Biochemist: What are the two sequences?

Structural biologist: The target is a PUB domain-containing protein from Fomitopsidaceae, possibly just one domain of it: MSQIPPQPDHSEIAAAIERRVQAEREKAQADAALKAQREFEQLRDKRQEFRRLIDPGILRPNARELAIEALITLKTLAENILAHPGEDKYKRFKPTNTKIKKVLVDPKGTLEYAVAMGFRPEVVDFQPYYIFSDRLKGDLEIGLAIIHETLERELAKQERAERIRREAKEAELEAKEKVSLPLPTAATH

The starting binder is a nanobody: EVQLVESGGGLVQPGGSLRLSCAASGFTFSNYSMAWFRQAPGKEREFVAESGESPFVKYGASVVGRFTMSRDDSKNTVYLQMNSLRAEDTAVYYCAAKNILYDSDDYDYWGQGTLVTVSS

In silico complex, binder last:
Amino acid sequence: MSQIPPQPDHSEIAAAIERRVQAEREKAQADAALKAQREFEQLRDKRQEFRRLIDPGILRPNARELAIEALITLKTLAENILAHPGEDKYKRFKPTNTKIKKVLVDPKGTLEYAVAMGFRPEVVDFQPYYIFSDRLKGDLEIGLAIIHETLERELAKQERAERIRREAKEAELEAKEKVSLPLPTAATH
Amino acid sequence: EVQLVESGGGLVQPGGSLRLSCAASGFTFSNYSMAWFRQAPGKEREFVAESGESPFVKYGASVVGRFTMSRDDSKNTVYLQMNSLRAEDTAVYYCAAKNILYDSDDYDYWGQGTLVTVSS
Repeated sequence: MSQIPPQPDHSEIAAAIERRVQAEREKAQADAALKAQREFEQLRDKRQEFRRLIDPGILRPNARELAIEALITLKTLAENILAHPGEDKYKRFKPTNTKIKKVLVDPKGTLEYAVAMGFRPEVVDFQPYYIFSDRLKGDLEIGLAIIHETLERELAKQERAERIRREAKEAELEAKEKVSLPLPTAATH
Repeated sequence: EVQLVESGGGLVQPGGSLRLSCAASGFTFSNYSMAWFRQAPGKEREFVAESGESPFVKYGASVVGRFTMSRDDSKNTVYLQMNSLRAEDTAVYYCAAKNILYDSDDYDYWGQGTLVTVSS
């Protein structure tokens, strides 16, 4: 017959319970911190993916005006989905649509950006579509944010360039006006 | 806020001509198909014309050959030139806008309308 282990008293039971509760709290805190870190890293990685799809993927390989028009069109698609979550008409586009073909299908990188935002190719009633998947709303929001930061940057560059050109043209006109003014006849001495 | 403001309606005799205008604001004009509709008293709204990214304007059968729609993107304005007017052309004429990016027959925005009366 083996010996029966000593039974703990009430103080020892209370201390054991307290240690277990503290350990569970510490594990929950560590798990929450690890989850937050993974979520932060996933968000950072997704943002960098979208930036890579815009700057070298869309802006560099296309004419600037076409690239900007494409980004504005992608922005419109994303904003309308977010503004109208119950309306399926905003969640799809036809790649054969004249405007879509011109600015999202024919240019380089633009259709890939739509896919990254959550659009998927489908065929409905023998017609081609790209249809947004609601489960990818997070990707849509991140992709929209990167378009927004890019357009702000590019519009600011354009405004500075236009201001510089306008100021140079005004300086040229002022120089021409000074040359064209009649010389004072009495002051030739 | 989006606005579509029609103008140019009025009273005209049969066989006469009238030119309607619709000034648009509050959206990116190049991304919208613009259209004219009309509604006679007691009748359903009827399609008149549509101008989008396609170089071809679409016309309703009752007006083809008589009406000409044009579009000026620099002024955010569309026009409807109505020639050889008939009594049955009497209606309130509406300007409408549909985002050309989507496969939908629903127009997103509508004007208040301008009255055209064709009467001797």

Numbering is sequential along each chain, with no antibody scheme. Every structure and binding verdict here is computed, not measured.

Biochemist: Where does the nanobody sit?

Structural biologist: Mainly through CDR3, it covers the target's helical residues Thr73, Thr76, Leu77, Asn80, Lys89, Tyr90, Lys99 and Ile100, along with Lys94 and Asn97 in a loop and Tyr129 on a strand.

Biochemist: What does D108Y, in CDR3, do in round one?

Structural biologist: It is predicted to weaken binding. Asp108 forms a salt bridge with the target's Lys89, which neutral tyrosine cannot reproduce, and the variant has no reliable placement. Lost charge or added bulk could be responsible. The starting design remains the current lead.

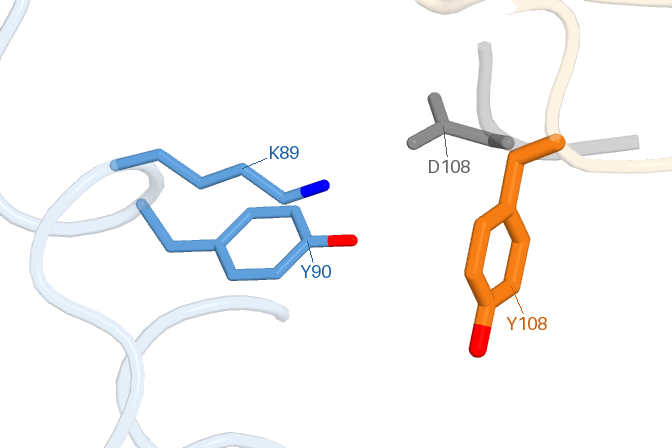
D108Y near target Lys89 and Tyr90, with the old side chain gray, the new one orange and target residues blue. Only one of the repeated predictions is pictured each time, with dashes for its possible hydrogen bonds; a bond that most other predictions lack is treated as absent in the text.

Biochemist: And I100D/L101F, also in CDR3?

Structural biologist: Predicted binding is essentially unchanged, so neither is kept. Like the binder's Ile100, Asp100 lies against target Lys99 and hydrogen-bonds to Asn97 through its backbone, a bond needing no particular side chain. Phe101 retains leucine's contacts with target Thr73, Thr76, Lys99 and Ile100 but misses Leu77. The binder's Ser30 gains a backbone hydrogen bond to Lys99, while its Tyr102 stops packing against Asn80. Gains and losses may cancel.

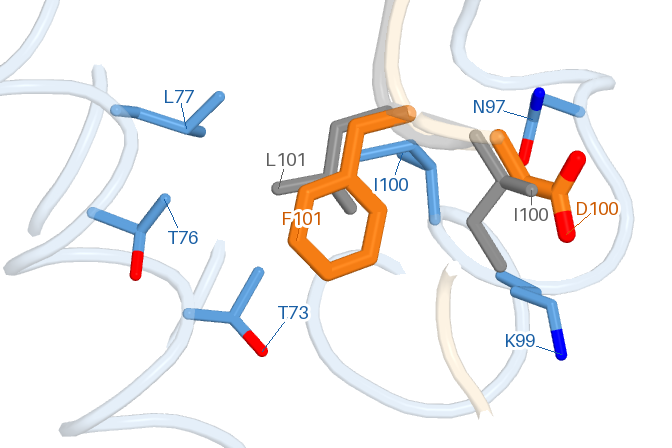
I100D/L101F beside target Thr73, Thr76, Leu77, Asn97, Lys99 and Ile100.

Biochemist: What about E53W/D103W, in CDR2 and CDR3?

Structural biologist: The predicted effect is strongly negative, and the pair is dropped. Glu53 rests against target Lys99, while Asp103 forms a salt bridge with Lys94 and a hydrogen bond with Tyr129. With tryptophans, no dependable complex emerges. Bulky neutral rings plausibly suit these lysines poorly, though the blame cannot be divided.

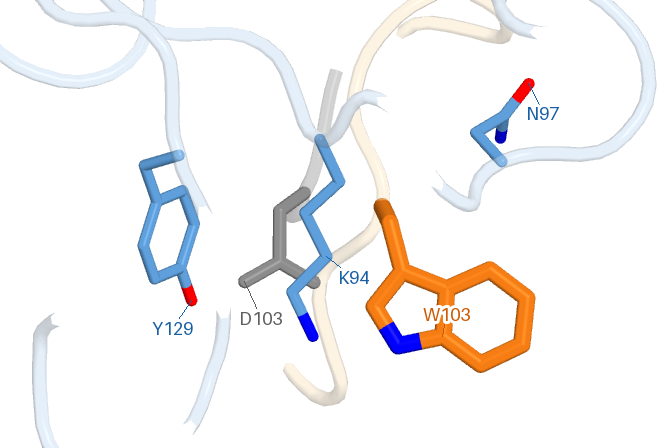
D103W near target Lys94, Asn97 and Tyr129.

Biochemist: How does N31Q/I100V fare?

Structural biologist: It is predicted to strengthen binding and becomes the current lead. Asn31, in CDR1, only grazes target Thr76 and Lys99. Glutamine, one carbon longer, settles against Thr76 and hydrogen-bonds to it. Val100 keeps isoleucine's contacts with Asn97 and Lys99. The extra reach is a likely explanation, but neither substitution is seen alone.

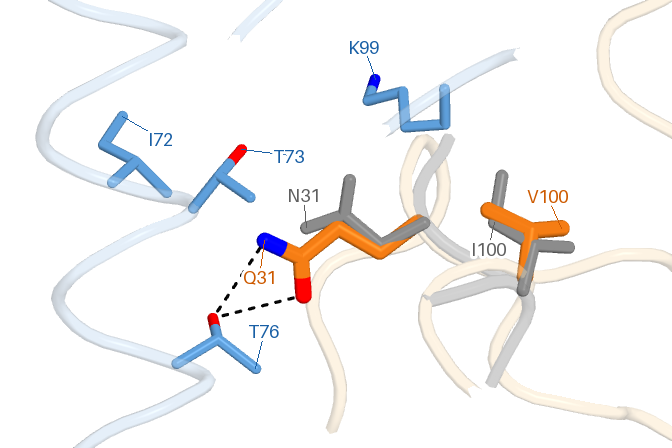
N31Q/I100V beside target Ile72, Thr73, Thr76 and Lys99.

Biochemist: What happens with E53L/Y102V?

Structural biologist: By the model, it is far less likely to bind, and it goes no further. In the current lead, Glu53 forms a salt bridge with target Lys99, and CDR3's Tyr102 lies against Leu77 and Tyr90 while hydrogen-bonding to Asn80. Leucine has no charge, valine has neither ring nor hydroxyl, and the variant's position is uncertain.

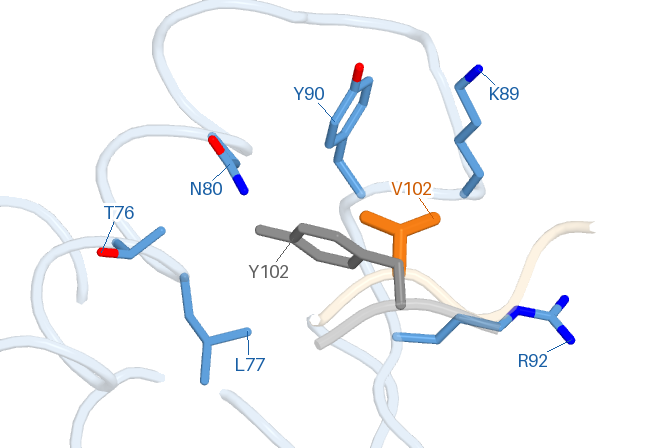
Y102V near target Leu77, Asn80 and Tyr90.

Biochemist: And reversing a charge with E53K alone?

Structural biologist: The predicted effect is about neutral, so the current lead stands. The salt bridge to target Lys99 disappears, and Lys53 finds no lasting partner. That bridge therefore seems dispensable, which casts suspicion on the substitutions at 102 and 103 in the earlier pairs, although hydrophobic residues at 53 could have their own cost.

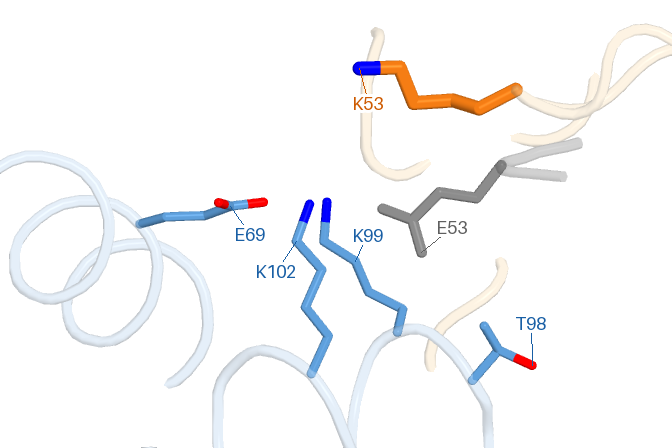
E53K near target Glu69, Thr98, Lys99 and Lys102.

Biochemist: What does Q31D/Y102F do?

Structural biologist: It is predicted to weaken binding sharply and is set aside. Asp31 trades glutamine's contacts with target Thr76 for a salt bridge to Lys99. Phe102 touches Leu77, Asn80 and Tyr90 but lacks the hydroxyl to hydrogen-bond with Asn80. The binder's Val100 also loses contact with Lys99, while its Asp108 gains a hydrogen bond to Tyr90. The new interactions apparently cannot replace the old.

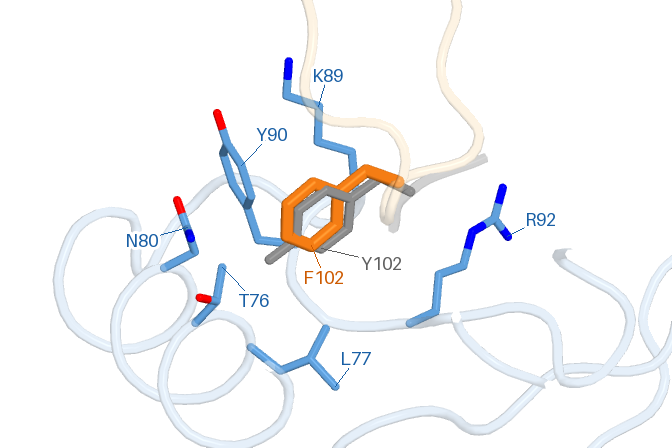
Y102F beside target Leu77, Asn80 and Tyr90.

Biochemist: And Y102F/D103W?

Structural biologist: The predicted effect is heavily negative, and both are discarded. The pair removes the hydroxyl that bonds to target Asn80 and the carboxylate that engages Lys94 and Tyr129, leaving no trustworthy binding arrangement. Either loss could matter, as could tryptophan's size.

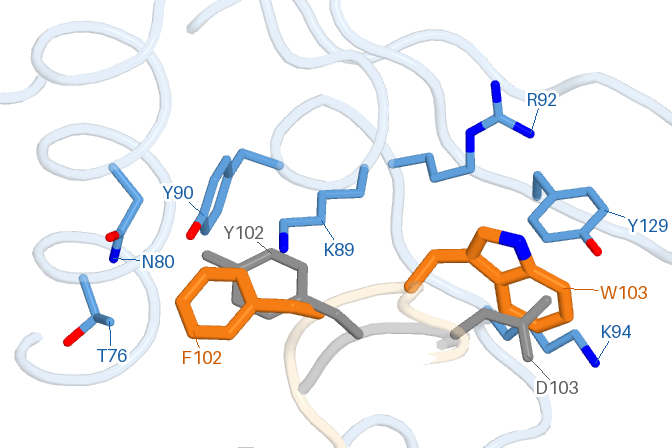
Y102F/D103W near target Asn80, Tyr90, Lys94 and Tyr129.

Biochemist: What about S33A, in CDR1?

Structural biologist: This design is more likely to bind, by the model, and becomes the current lead. Neither serine nor alanine touches the target consistently, so contacts do not explain it. Removing the hydroxyl might help the binder's loops settle, but that is conjecture.

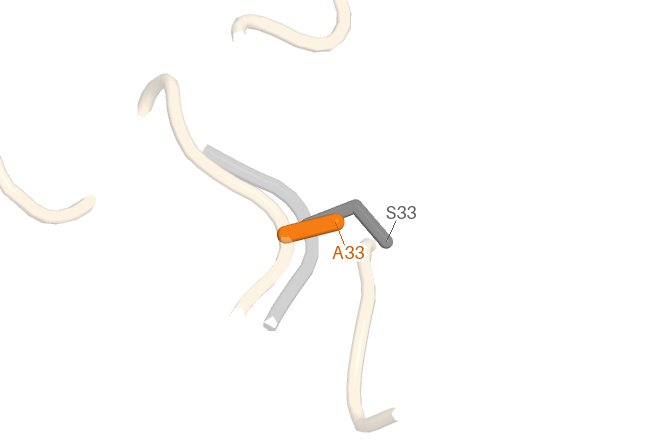
S33A, with no target residue close enough to be drawn.

Biochemist: How does L101V/D108E do?

Structural biologist: It is predicted to weaken binding, so the current lead holds. Leu101 spans target Thr73, Thr76, Leu77, Lys99 and Ile100, whereas the shorter valine reaches only Lys99 and Ile100. Glu108 keeps aspartate's charge yet loses the salt bridge to Lys89. Side-chain length may matter at either position.

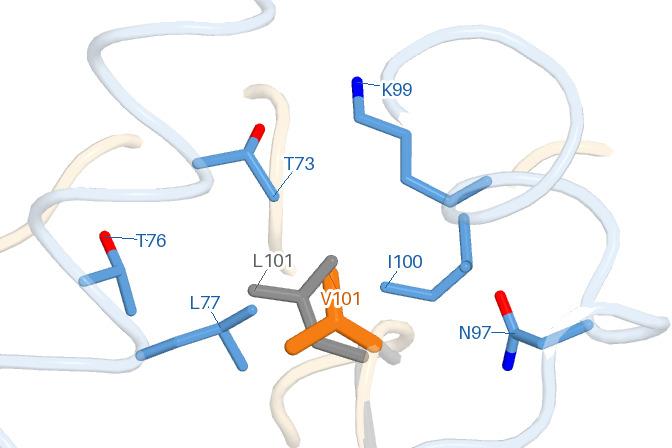
L101V beside target Thr73, Thr76, Leu77, Lys99 and Ile100.

Biochemist: And Q31S/N99G, in CDR1 and CDR3?

Structural biologist: The model makes it much less likely to bind, and it is not retained. Ser31 merely brushes target Thr76, giving up glutamine's hydrogen bond. The binder's Asn99 lightly touches Thr76 and Asn80, while glycine makes no stable contact and may loosen CDR3. New hydrogen bonds from binder Thr28, Tyr32 and Asp108 to target Thr76, Asn80 and Tyr90, respectively, do not appear to compensate.

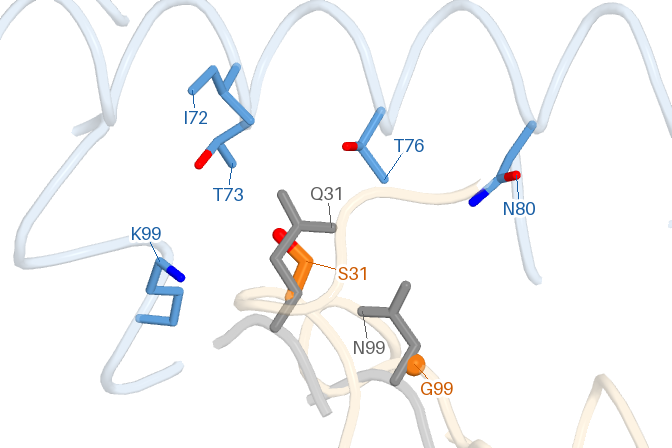
Q31S/N99G near target Thr73, Thr76, Asn80 and Lys99.

Biochemist: What comes of E53D/L101Q?

Structural biologist: The predicted effect is large and negative, so neither carries forward. Glu53 by now only skims target Thr98 and Lys99, as does aspartate. Gln101 keeps just Thr73 from leucine's broad footprint, and the binder's Asp103 switches its hydrogen bond from Tyr129 to Asn97. I suspect a polar amide suits the patch around target Leu77 and Ile100 poorly, though it is not isolated here.

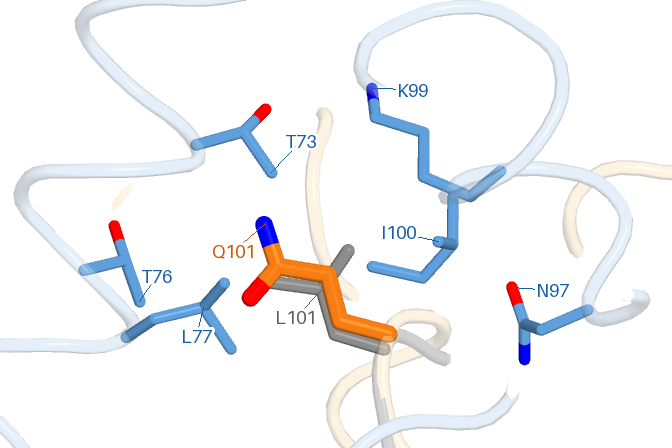
L101Q beside target Thr73, Thr76, Leu77, Lys99 and Ile100.

Biochemist: What about F56A/K98R, in CDR2 and CDR3?

Structural biologist: Together they are predicted to strengthen binding, giving a new current lead. One removes an aromatic ring and the other preserves a positive charge. Neither position has a persistent target contact before or after, so the interface offers no explanation, and neither can take the credit alone.

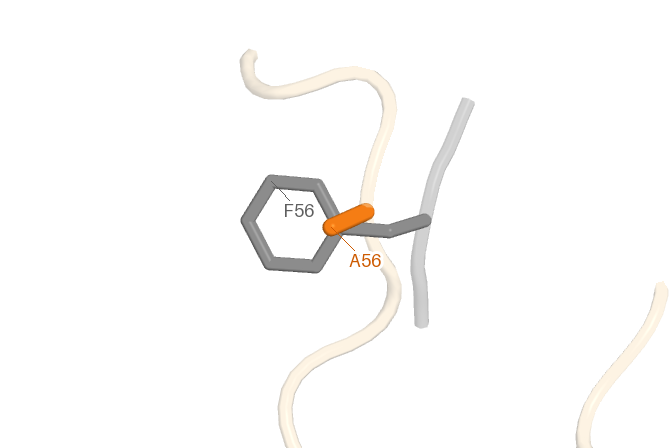
F56A, with no target residue close enough to be drawn.

Biochemist: And Y102S by itself?

Structural biologist: It is predicted to weaken binding greatly and is left behind. The model no longer places the nanobody with any certainty. Serine has a hydroxyl, but presumably cannot reach target Asn80 or cover Leu77 and Tyr90 as tyrosine does. This round isolates the importance of position 102.

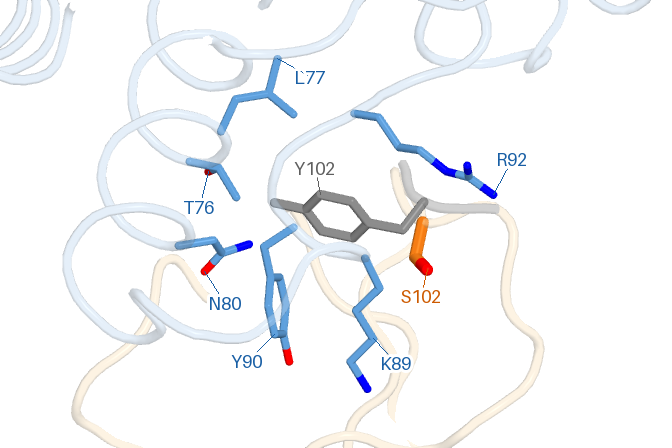
Y102S near target Leu77, Asn80 and Tyr90.

Biochemist: What does D103E do?

Structural biologist: Predicted binding stays about level, and the current lead is unchanged. Glutamate preserves the salt bridge to target Lys94 and the hydrogen bond to Tyr129, suggesting either acid fits. Elsewhere, binder Ser30 gains a backbone hydrogen bond to Lys99 and Tyr102 packs against Asn80, while Leu101 loses Leu77 and Asp108 loses its bridge to Lys89.

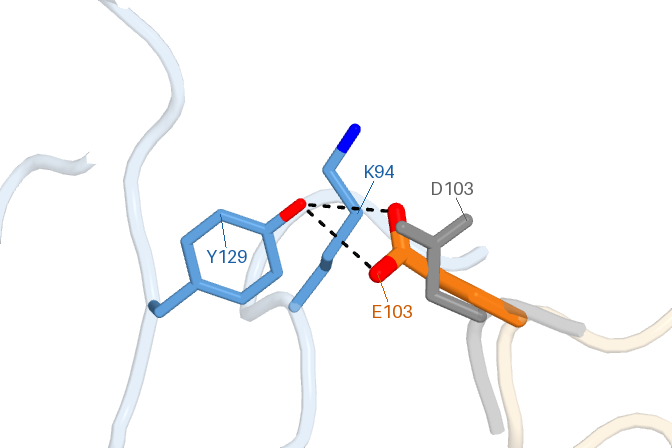
D103E beside target Lys94 and Tyr129.

Biochemist: Which design is best overall?

Structural biologist: The one carrying N31Q/S33A/F56A/K98R/I100V, which has a confidently modelled interface and is far more likely to bind than the start, by the model: EVQLVESGGGLVQPGGSLRLSCAASGFTFSQYAMAWFRQAPGKEREFVAESGESPAVKYGASVVGRFTMSRDDSKNTVYLQMNSLRAEDTAVYYCAARNVLYDSDDYDYWGQGTLVTVSS

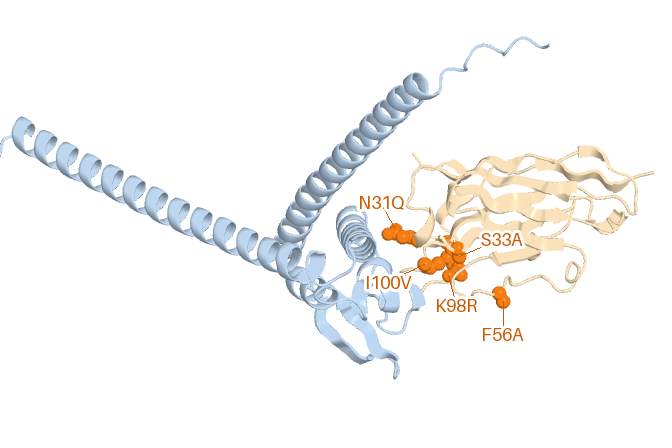
The whole final complex, with the target pale blue, the binder pale orange and side chains that differ from the start as orange spheres.

Biochemist: So what does this target want from a binder?

Structural biologist: The predictions favor a CDR3 combining hydrophobic packing with well-placed polar groups. Binder position 102 wants tyrosine, with its ring against target Leu77 and Tyr90 and its hydroxyl at Asn80. Position 101 suits a sizeable hydrophobic residue such as leucine, spanning Thr73, Thr76, Leu77, Lys99 and Ile100. Position 103 takes either acid for Lys94 and Tyr129, and 108 favors aspartate facing Lys89, although that bridge is not indispensable.

Glutamine at binder position 31 reaches target Thr76, while 100 bonds to Asn97 through its backbone and seems tolerant. Ala33 and the Ala56/Arg98 pair are favored without direct contact, and 53 need not be acidic.

The predictions argue against serine at 102 and tyrosine at 108. With less certainty, since these come only in pairs, they also disfavor valine or phenylalanine at 102, a small or polar residue at 101, tryptophan at 103, a shorter side chain at 31 and glycine at 99.